User: How does this antibody Fv sit on its target, a BON domain-containing protein from Planctomycetota?

Target: MPLVIADSTPDNLCRRIEASIQRVVEVHDFSCSVEDGKLILRGQVESRDDALMCVVVARSVPGVETIVSDIKVLG

Starting design: VH: EVQLVESGAEVKKPGSSVKVSCKASGDSFRRLILSWVRQAPGQGLEWMGGILALSEATNYAQKFQGRVTITADESTSTAYMELSSLRSEDTAVYYCARARVFEASGGTYILTIDVWGQGTTVTVSS VL: QSALTQPASVSGSLGQSVTISCTGSSSDIGRYNFVSWYQQHPGKAPNLMIYDTNRASGVSNRFSGSKSGNTASLTISGLQAEDEADYYCSSDMRGLRNVFGGGTKLTVL

This is the structural model for those sequences.
């Protein structure tokens, strides 16, 4: 088995989150940052269900604590 | 309109394992968060673990860590919960359940179970 | 400790109101941890009644939820015979995790 080194730096965490989200949800102008211990999601999606799925996916990534979503629903 | 149908009742010996299936319908399987909750006779509800079907990311309650494995098979829209090293105390009804995220007060989010399977009775006896 | 504490039982007369409490630590119930409430009749799967302070679809407005500090409360007004059931609180946790309280048996007198 390969050695897996947990990488919880903000940039690596956000890259994993973005990759996971884009597999499930089409998100336009996605960005992710960690500010004051909170994970901030931004972008635009086509439905409220898609916005909530972004939160679900982010919650599932190891190292995530508190999520604040600023993802907007188009239309 | 998500529906969850679990496999039939099981009778098991101590020390063995049980694997309960949960077939989901009515929504995209890969978008589902599936949880397993058990209830021993006359007792309360006990969360065991959950899986996001898309990524197969899992979280387990500490009590069951090392004995429980939850998996998902998108090709059959079916999740599985396997509990090993069974003891008489594991006699319970095992529920498969769908969790989802809703908006909560203050512009935040809550993860809550809103759809339940019918439950699978597992009896562990010598 | 992730235990949620509920009273073992509560009772009320037809037409009255009752409140069931659910108390946890700040990591179980707090600013970013919210409570759901479930009703369970004998031999049945639980039903979602309340998530945070919102009623689930089809749930009577006689049911309401609130939170103050580290205590969430379920209030049932205008008690009816069919309200006699077990009630569980559940707190969402980090990840995909949930935890349940021990449950409260409601008896309608």
């Amino acid at each position: 088995m390969p050695l897996v080194i947990a990488d919880s730096t903000p940039d690596n965490l956000c890259r994993r989150i973005e990759a996971s989200i884009q597999r499930v949800v089409e998100v336009h102008d996605f960005s992710c940052s960690v500010e004051d211990g909170k994970l901030i999601l931004r972008g635009q999606v086509e439905s409220r269900d898609d916005a909530l799925m972004c939160v679900v996916v982010a919650r599932s990534v190891p190292g995530v604590e508190t999520i604040v979503s600023d993802i907007k629903v188009l239309g | 309109e998500v529906q969850l149908v679990e496999s039939g009742a099981e009778v098991k010996k101590p020390g063995s394992s049980v694997k309960v299936s949960c077939k989901a319908s009515g929504d995209s399987f890969r978008r589902l968060i599936l949880s397993w909750v058990r209830q021993a006779p006359g007792q309360g509800l006990e969360w065991m673990g959950g899986i996001l079907a898309l990524s197969e990311a899992t979280n387990y309650a500490q009590k069951f860590q090392g004995r429980v494995t939850i998996t998902a098979d998108e090709s059959t829209s079916t999740a599985y919960m396997e509990l090993s090293s069974l003891r008489s105390e594991d006699t319970a009804v095992y529920y498969c359940a769908r969790a989802r995220v809703f908006e909560a007060s203050g512009g935040t989010y809550i993860l809550t179970i809103d759809v339940w399977g019918q439950g699978t009775t597992v009896t562990v006896s010598s | 400790q992730s235990a949620l504490t509920q009273p073992a039982s509560v009772s009320g007369s037809l037409g009255q109101s009752v409140t069931i409490s659910c108390t946890g630590s700040s990591s179980d119930i707090g600013r970013y941890n919210f409570v759901s409430w479930y009703q369970q009749h004998p031999g049945k799967a639980p039903n979602l009644m309340i998530y945070d302070t919102n009623r689930a679809s089809g749930v009577s407005n006689r049911f309401s939820g609130s939170k103050s500090g580290n205590t969430a409360s379920l209030t049932i007004s205008g008690l009816q015979a069919e309200d006699e059931a077990d009630y569980y609180c559940s707190s969402d946790m980090r990840g995909l995790r949930n935890v349940f309280g021990g449950g409260t048996k409601l008896t309608v007198l």

Expert: All structures and binding changes here come from computation, not measurement. Numbering is sequential along each chain; HC and LC mark the antibody's heavy and light chains, and unmarked residues are the target's.

HC Ile33, Leu52, Leu54, Val101 and Tyr109 cover a mostly helical, hydrophobic patch around the target's Val24, Val55 and Val56. Salt bridges join HC Arg31 to Asp50, HC Arg100 to Asp49, HC Glu103 to Arg48 and LC Asp92 to Arg59, which also hydrogen-bonds to the CDR-L3 backbone.

User: Is the HC Val101Ala/LC Arg94Gly variant a weaker or stronger partner for the target?

Expert: Stronger, by prediction, so it becomes the current lead. Trimming loosens HC position 101 from Val55 and Val56, and LC position 94 from Glu65. The Arg48 salt bridge also goes, but HC Tyr109 pairs backbones with Ile67, HC Thr108 meets Thr66 and HC Leu111 meets Val56. Smaller residues may let CDR-H3 settle against the target's strand.

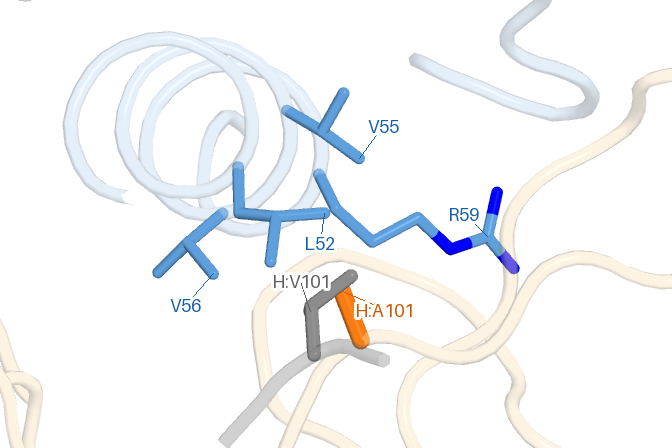
HC Val101Ala near target Val55 and Val56, with the old side chain gray, the new orange and target residues blue. In every panel, a dashed line is a polar contact in that particular model; some don't hold up in repeat predictions, and the text doesn't count them.

User: Tell me whether HC Arg31Asn/LC Gly95Leu affects binding.

Expert: It seems to: predicted binding weakens. HC Asn31 still touches Met53 but cannot form the Asp50 salt bridge. LC Leu95 reaches Ser60, Val61 and Pro62, while LC Leu96 leaves Ser60. The lost charge pair is a plausible cause.

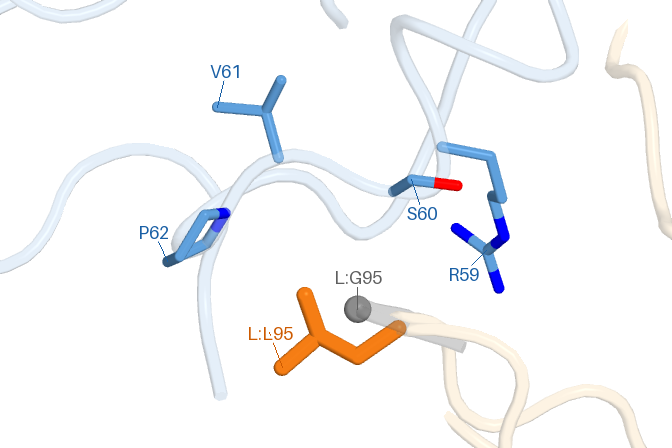
LC Gly95Leu beside target Arg59 through Pro62.

User: What is your verdict on HC Leu52Ile/LC Leu96Ala: a help, a hindrance, or neither?

Expert: A hindrance, as modelled. HC position 52 shifts from hydrophobic Val57 to polar Ser60, probably a poorer match for a greasy side chain. LC Ala96 keeps its own Ser60 contact.

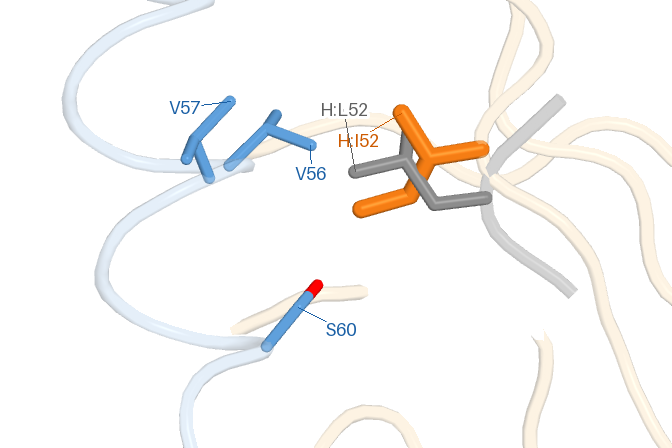
HC Leu52Ile with target Val56, Val57 and Ser60.

User: Is the binder improved by HC Tyr109Phe/LC Asp92Ala?

Expert: It appears not; computed binding worsens. The ring still rests on Val55 and Ser69 and adds target Leu52, but its backbone bond to Ile67 disappears. LC Ala92 also forfeits the Arg59 salt bridge. Either loss could matter.

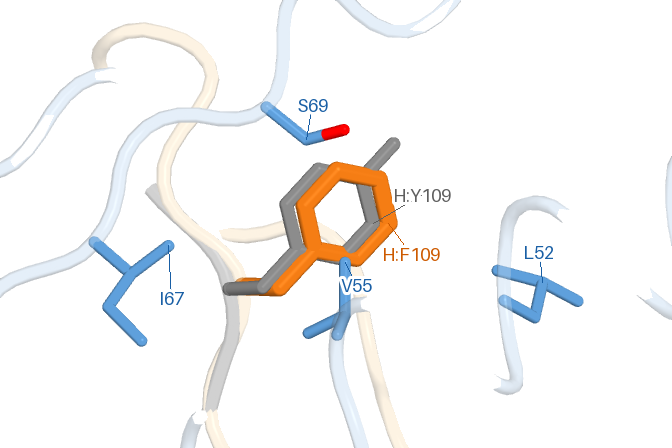
HC Tyr109Phe among target Leu52, Val55, Ile67 and Ser69.

User: Would HC Arg31Phe/HC Leu52Asn bind less well than the current lead?

Expert: Yes, less well, the prediction says. HC Phe31 keeps Met53 but loses the Asp50 salt bridge, and HC Asn52 trades Val57 for a hydrogen bond to Ser60. That bond apparently cannot repay the losses.

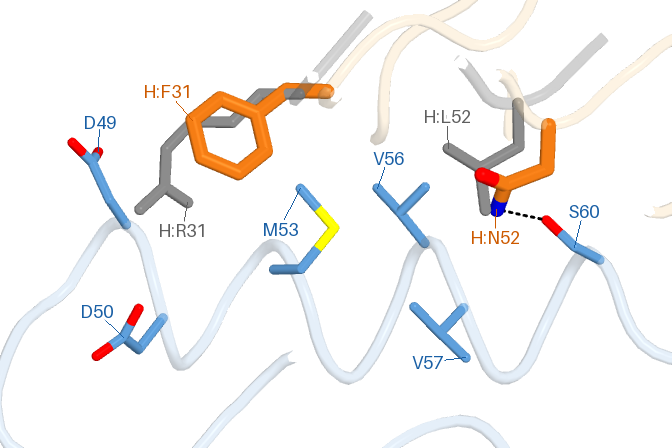
HC Arg31Phe/HC Leu52Asn with target Asp50, Met53, Val57 and Ser60.

User: I'm curious whether HC Ser55Leu leaves the target bound more firmly.

Expert: Yes, more firmly in the model, making this the current lead. Serine has no lasting contact, whereas leucine lies against Arg23 and Val24, probably extending CDR-H2's hydrophobic cover of that helix.

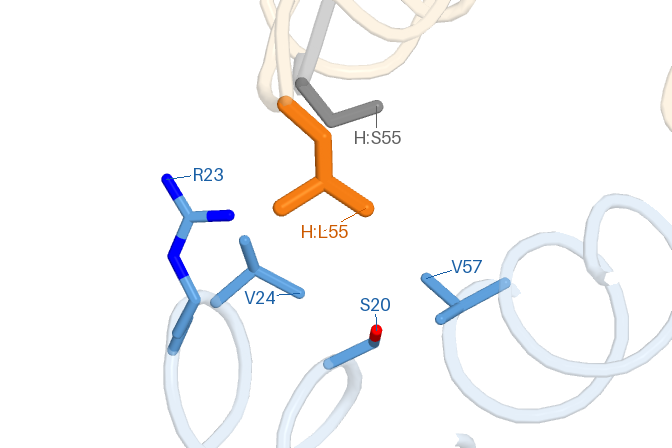
HC Ser55Leu near target Arg23, Val24 and Val57.

User: Does LC Gly94Ile/LC Gly95Leu make a weaker or stronger partner?

Expert: Apparently neither, by prediction, so both glycines stay. LC Ile94 only grazes the target, while LC Leu95 again covers Ser60 through Pro62. Among other shifts, HC Leu52 leaves Val57 and HC Tyr109 loses its Ile67 bond, so gains and losses may cancel.

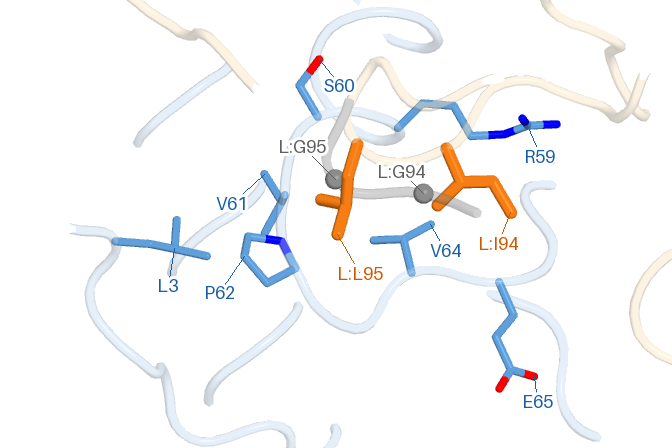
LC Gly94Ile/LC Gly95Leu with target Arg59 through Pro62, Val64 and Glu65.

User: Tell me whether HC Leu55Ser/LC Gly95Arg changes binding.

Expert: It seems to: modelled binding weakens sharply. Returning to serine surrenders Arg23 and Val24, undoing the earlier gain. LC Arg95 keeps the backbone bond to Arg59 and touches Pro62; its positive charge near Arg59 may cost something too.

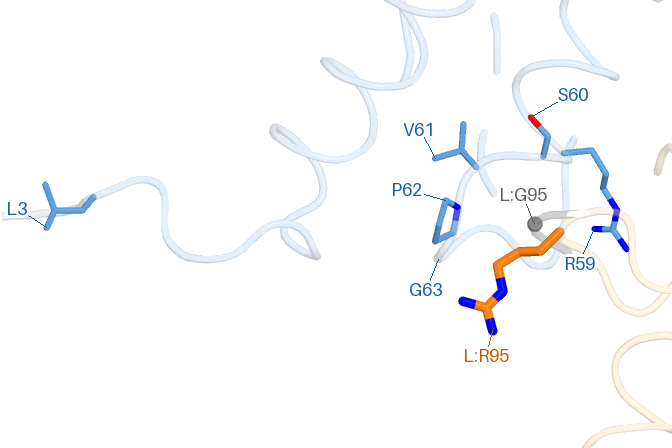
LC Gly95Arg beside target Arg59 through Gly63.

User: Is HC Leu54Ile a help, a hindrance, or neither?

Expert: A predicted help, and it joins the current lead. Both isomers touch Val24, but neighboring HC Leu55 now also reaches Val57. Branching nearer the backbone may seat the loop more snugly.

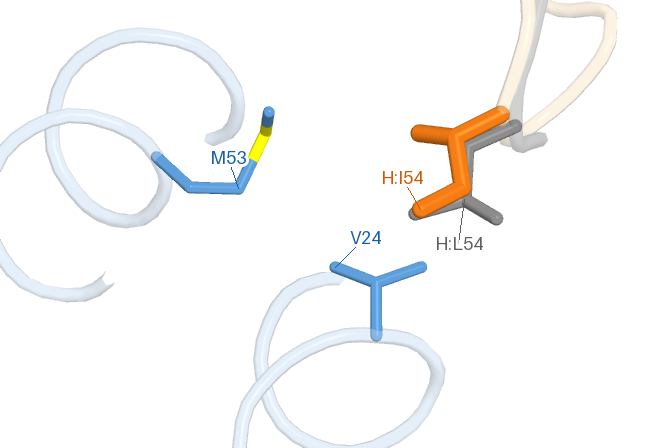
HC Leu54Ile with target Val24 and Met53.

User: Does HC Leu52Lys/LC Leu96Met improve the binder?

Expert: It appears not; predicted binding is far worse. HC Lys52 abandons Val56 and Val57 to hydrogen-bond with Ser60, HC Leu55 also loses Val57, and HC Thr108 loses a bond to Ile67. LC Met96 stays on Ser60, so a charge at the hydrophobic patch is the likelier culprit.

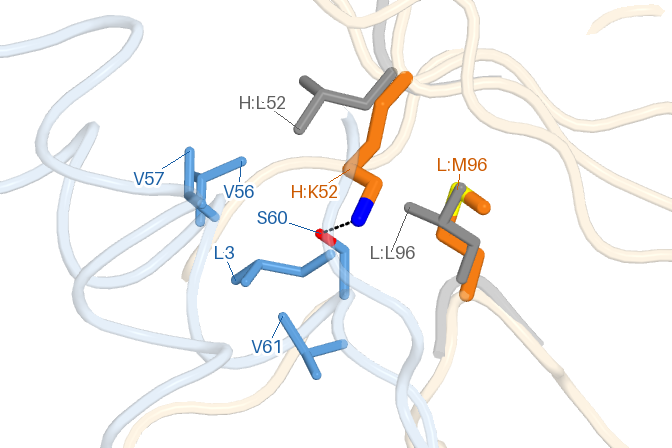
HC Leu52Lys/LC Leu96Met near target Val56, Val57 and Ser60.

User: Would HC Thr108Ile/LC Asn33Lys bind less well than the current lead?

Expert: No, it is expected to bind better, and both swaps carry forward. HC Ile108 exchanges threonine's hydrogen bond to the Ile67 backbone for packing against Lys38 and Thr66, while LC position 33, previously free, brushes Glu65. LC Arg31 gains a salt bridge to Asp36, and LC Tyr32 hydrogen-bonds there too. This new foothold may explain the gain, though neither swap can claim it alone.

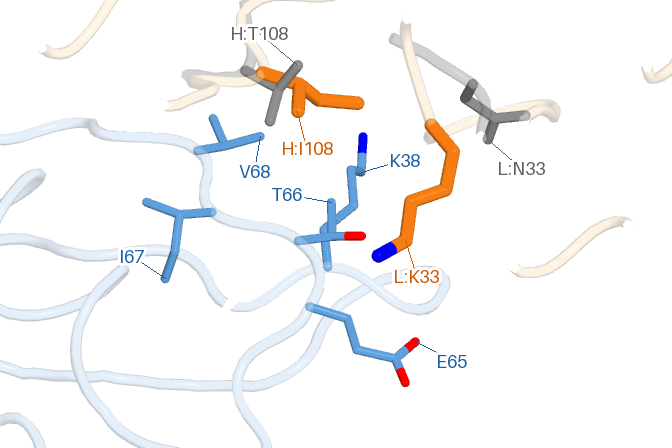
HC Thr108Ile/LC Asn33Lys with target Lys38, Glu65, Thr66 and Ile67.

User: I wonder whether LC Leu96Glu leaves the target held more firmly.

Expert: No, about as firmly, as computed, so leucine stays. Glutamate touches Ser60 just as leucine does, suggesting a tolerant position, although HC Leu55 slips off Arg23 and HC Leu111 off Val56.

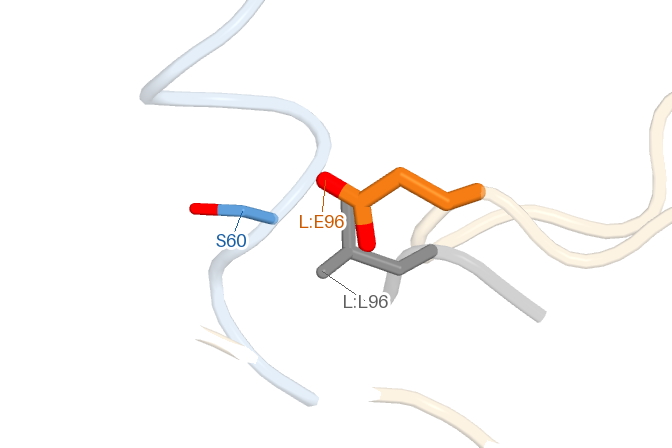
LC Leu96Glu beside target Ser60.

User: Is the HC Ile108Leu variant a weaker or stronger partner?

Expert: Much weaker, the prediction suggests. Leucine keeps Thr66 but moves from Lys38 to Val68, and LC Arg31 and LC Tyr32 lose their bonds to Asp36. Isoleucine's shape, beyond its hydrophobicity, seems to support that neighboring network.

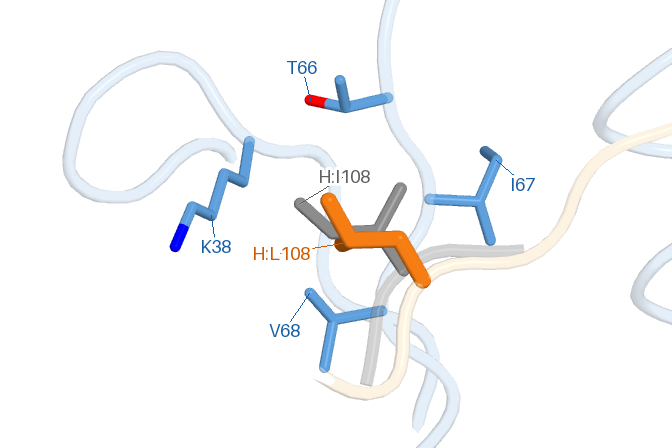
HC Ile108Leu among target Lys38, Thr66 and Val68.

User: Tell me whether HC Ile108Met/LC Arg31Lys affects binding.

Expert: It seems to: computed binding weakens. Methionine retains Lys38 and Thr66 and adds Val68, while lysine preserves the Asp36 salt bridge. The contacts don't explain this decline.

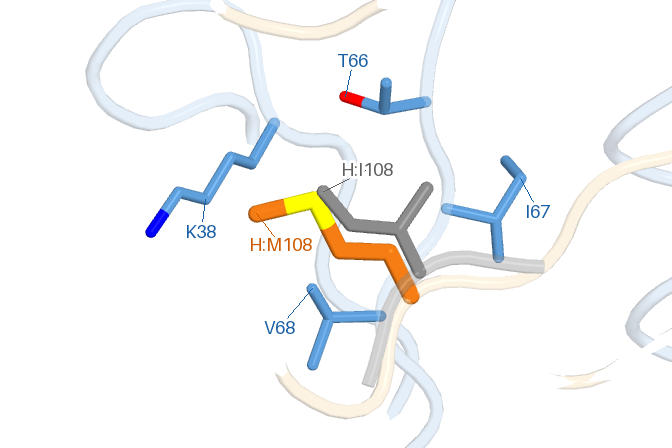
HC Ile108Met among target Lys38, Thr66 and Val68.

User: Your verdict on LC Met93Leu/LC Gly95Gln: help, hindrance, or neither?

Expert: A help, as modelled, and both are kept. LC position 93 skims Arg59 before and after. LC Gln95 retains the backbone bond to Arg59, adds hydrogen bonds to the Val61 and Val64 backbones, and rests against Val61 and Pro62, while HC Leu55 leaves Arg23. An amide suits exposed loop backbone, so glutamine plausibly contributes, though the swaps are not separated.

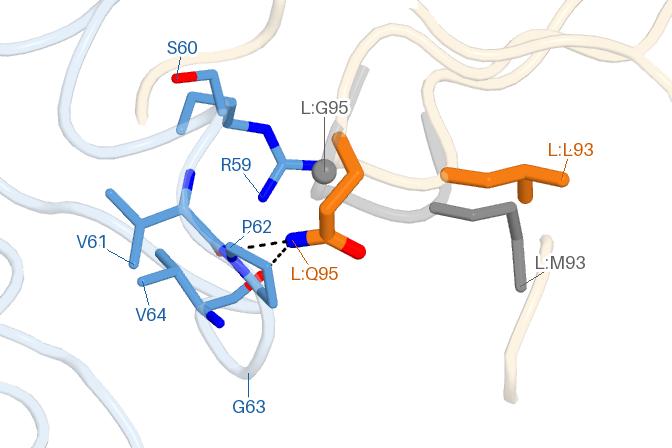
LC Met93Leu/LC Gly95Gln along target Arg59 through Val64.

User: Which design comes out best, and what does this target want?

Expert: The best combines HC Leu54Ile/Ser55Leu/Val101Ala/Thr108Ile with LC Asn33Lys/Met93Leu/Arg94Gly/Gly95Gln. It is predicted to bind far better than the start, with a confidently modelled interface.

Final design: VH: EVQLVESGAEVKKPGSSVKVSCKASGDSFRRLILSWVRQAPGQGLEWMGGILAILEATNYAQKFQGRVTITADESTSTAYMELSSLRSEDTAVYYCARARAFEASGGIYILTIDVWGQGTTVTVSS VL: QSALTQPASVSGSLGQSVTISCTGSSSDIGRYKFVSWYQQHPGKAPNLMIYDTNRASGVSNRFSGSKSGNTASLTISGLQAEDEADYYCSSDLGQLRNVFGGGTKLTVL

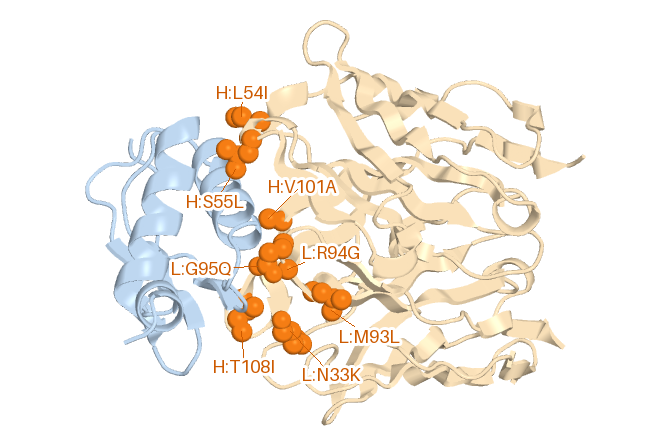
The final complex, with the target pale blue, the binder pale orange and side chains that differ from the start as orange spheres.

The predictions favor aliphatic side chains over Val24, Val56 and Val57, supplied by HC Ile33, Leu52, Ile54 and Leu55. Along the target's strands, they favor beta-branched HC Ile108 against Lys38 and Thr66, with HC Tyr109 pairing backbones with Ile67. Polar anchors surround these: positive HC Arg31 at Asp50, LC Arg31 and LC Tyr32 at Asp36, negative LC Asp92 at Arg59, and LC Gln95's amide at the loop backbone. Small HC Ala101 and LC Gly94 are favored as a pair, while LC position 96 tolerates glutamate.

They disfavor leucine at HC 108 and serine at HC 55. On the less direct evidence of paired swaps, they also argue against replacing HC Leu52, especially with lysine, putting arginine at LC 95, or giving up the salt bridges to Asp50 and Arg59.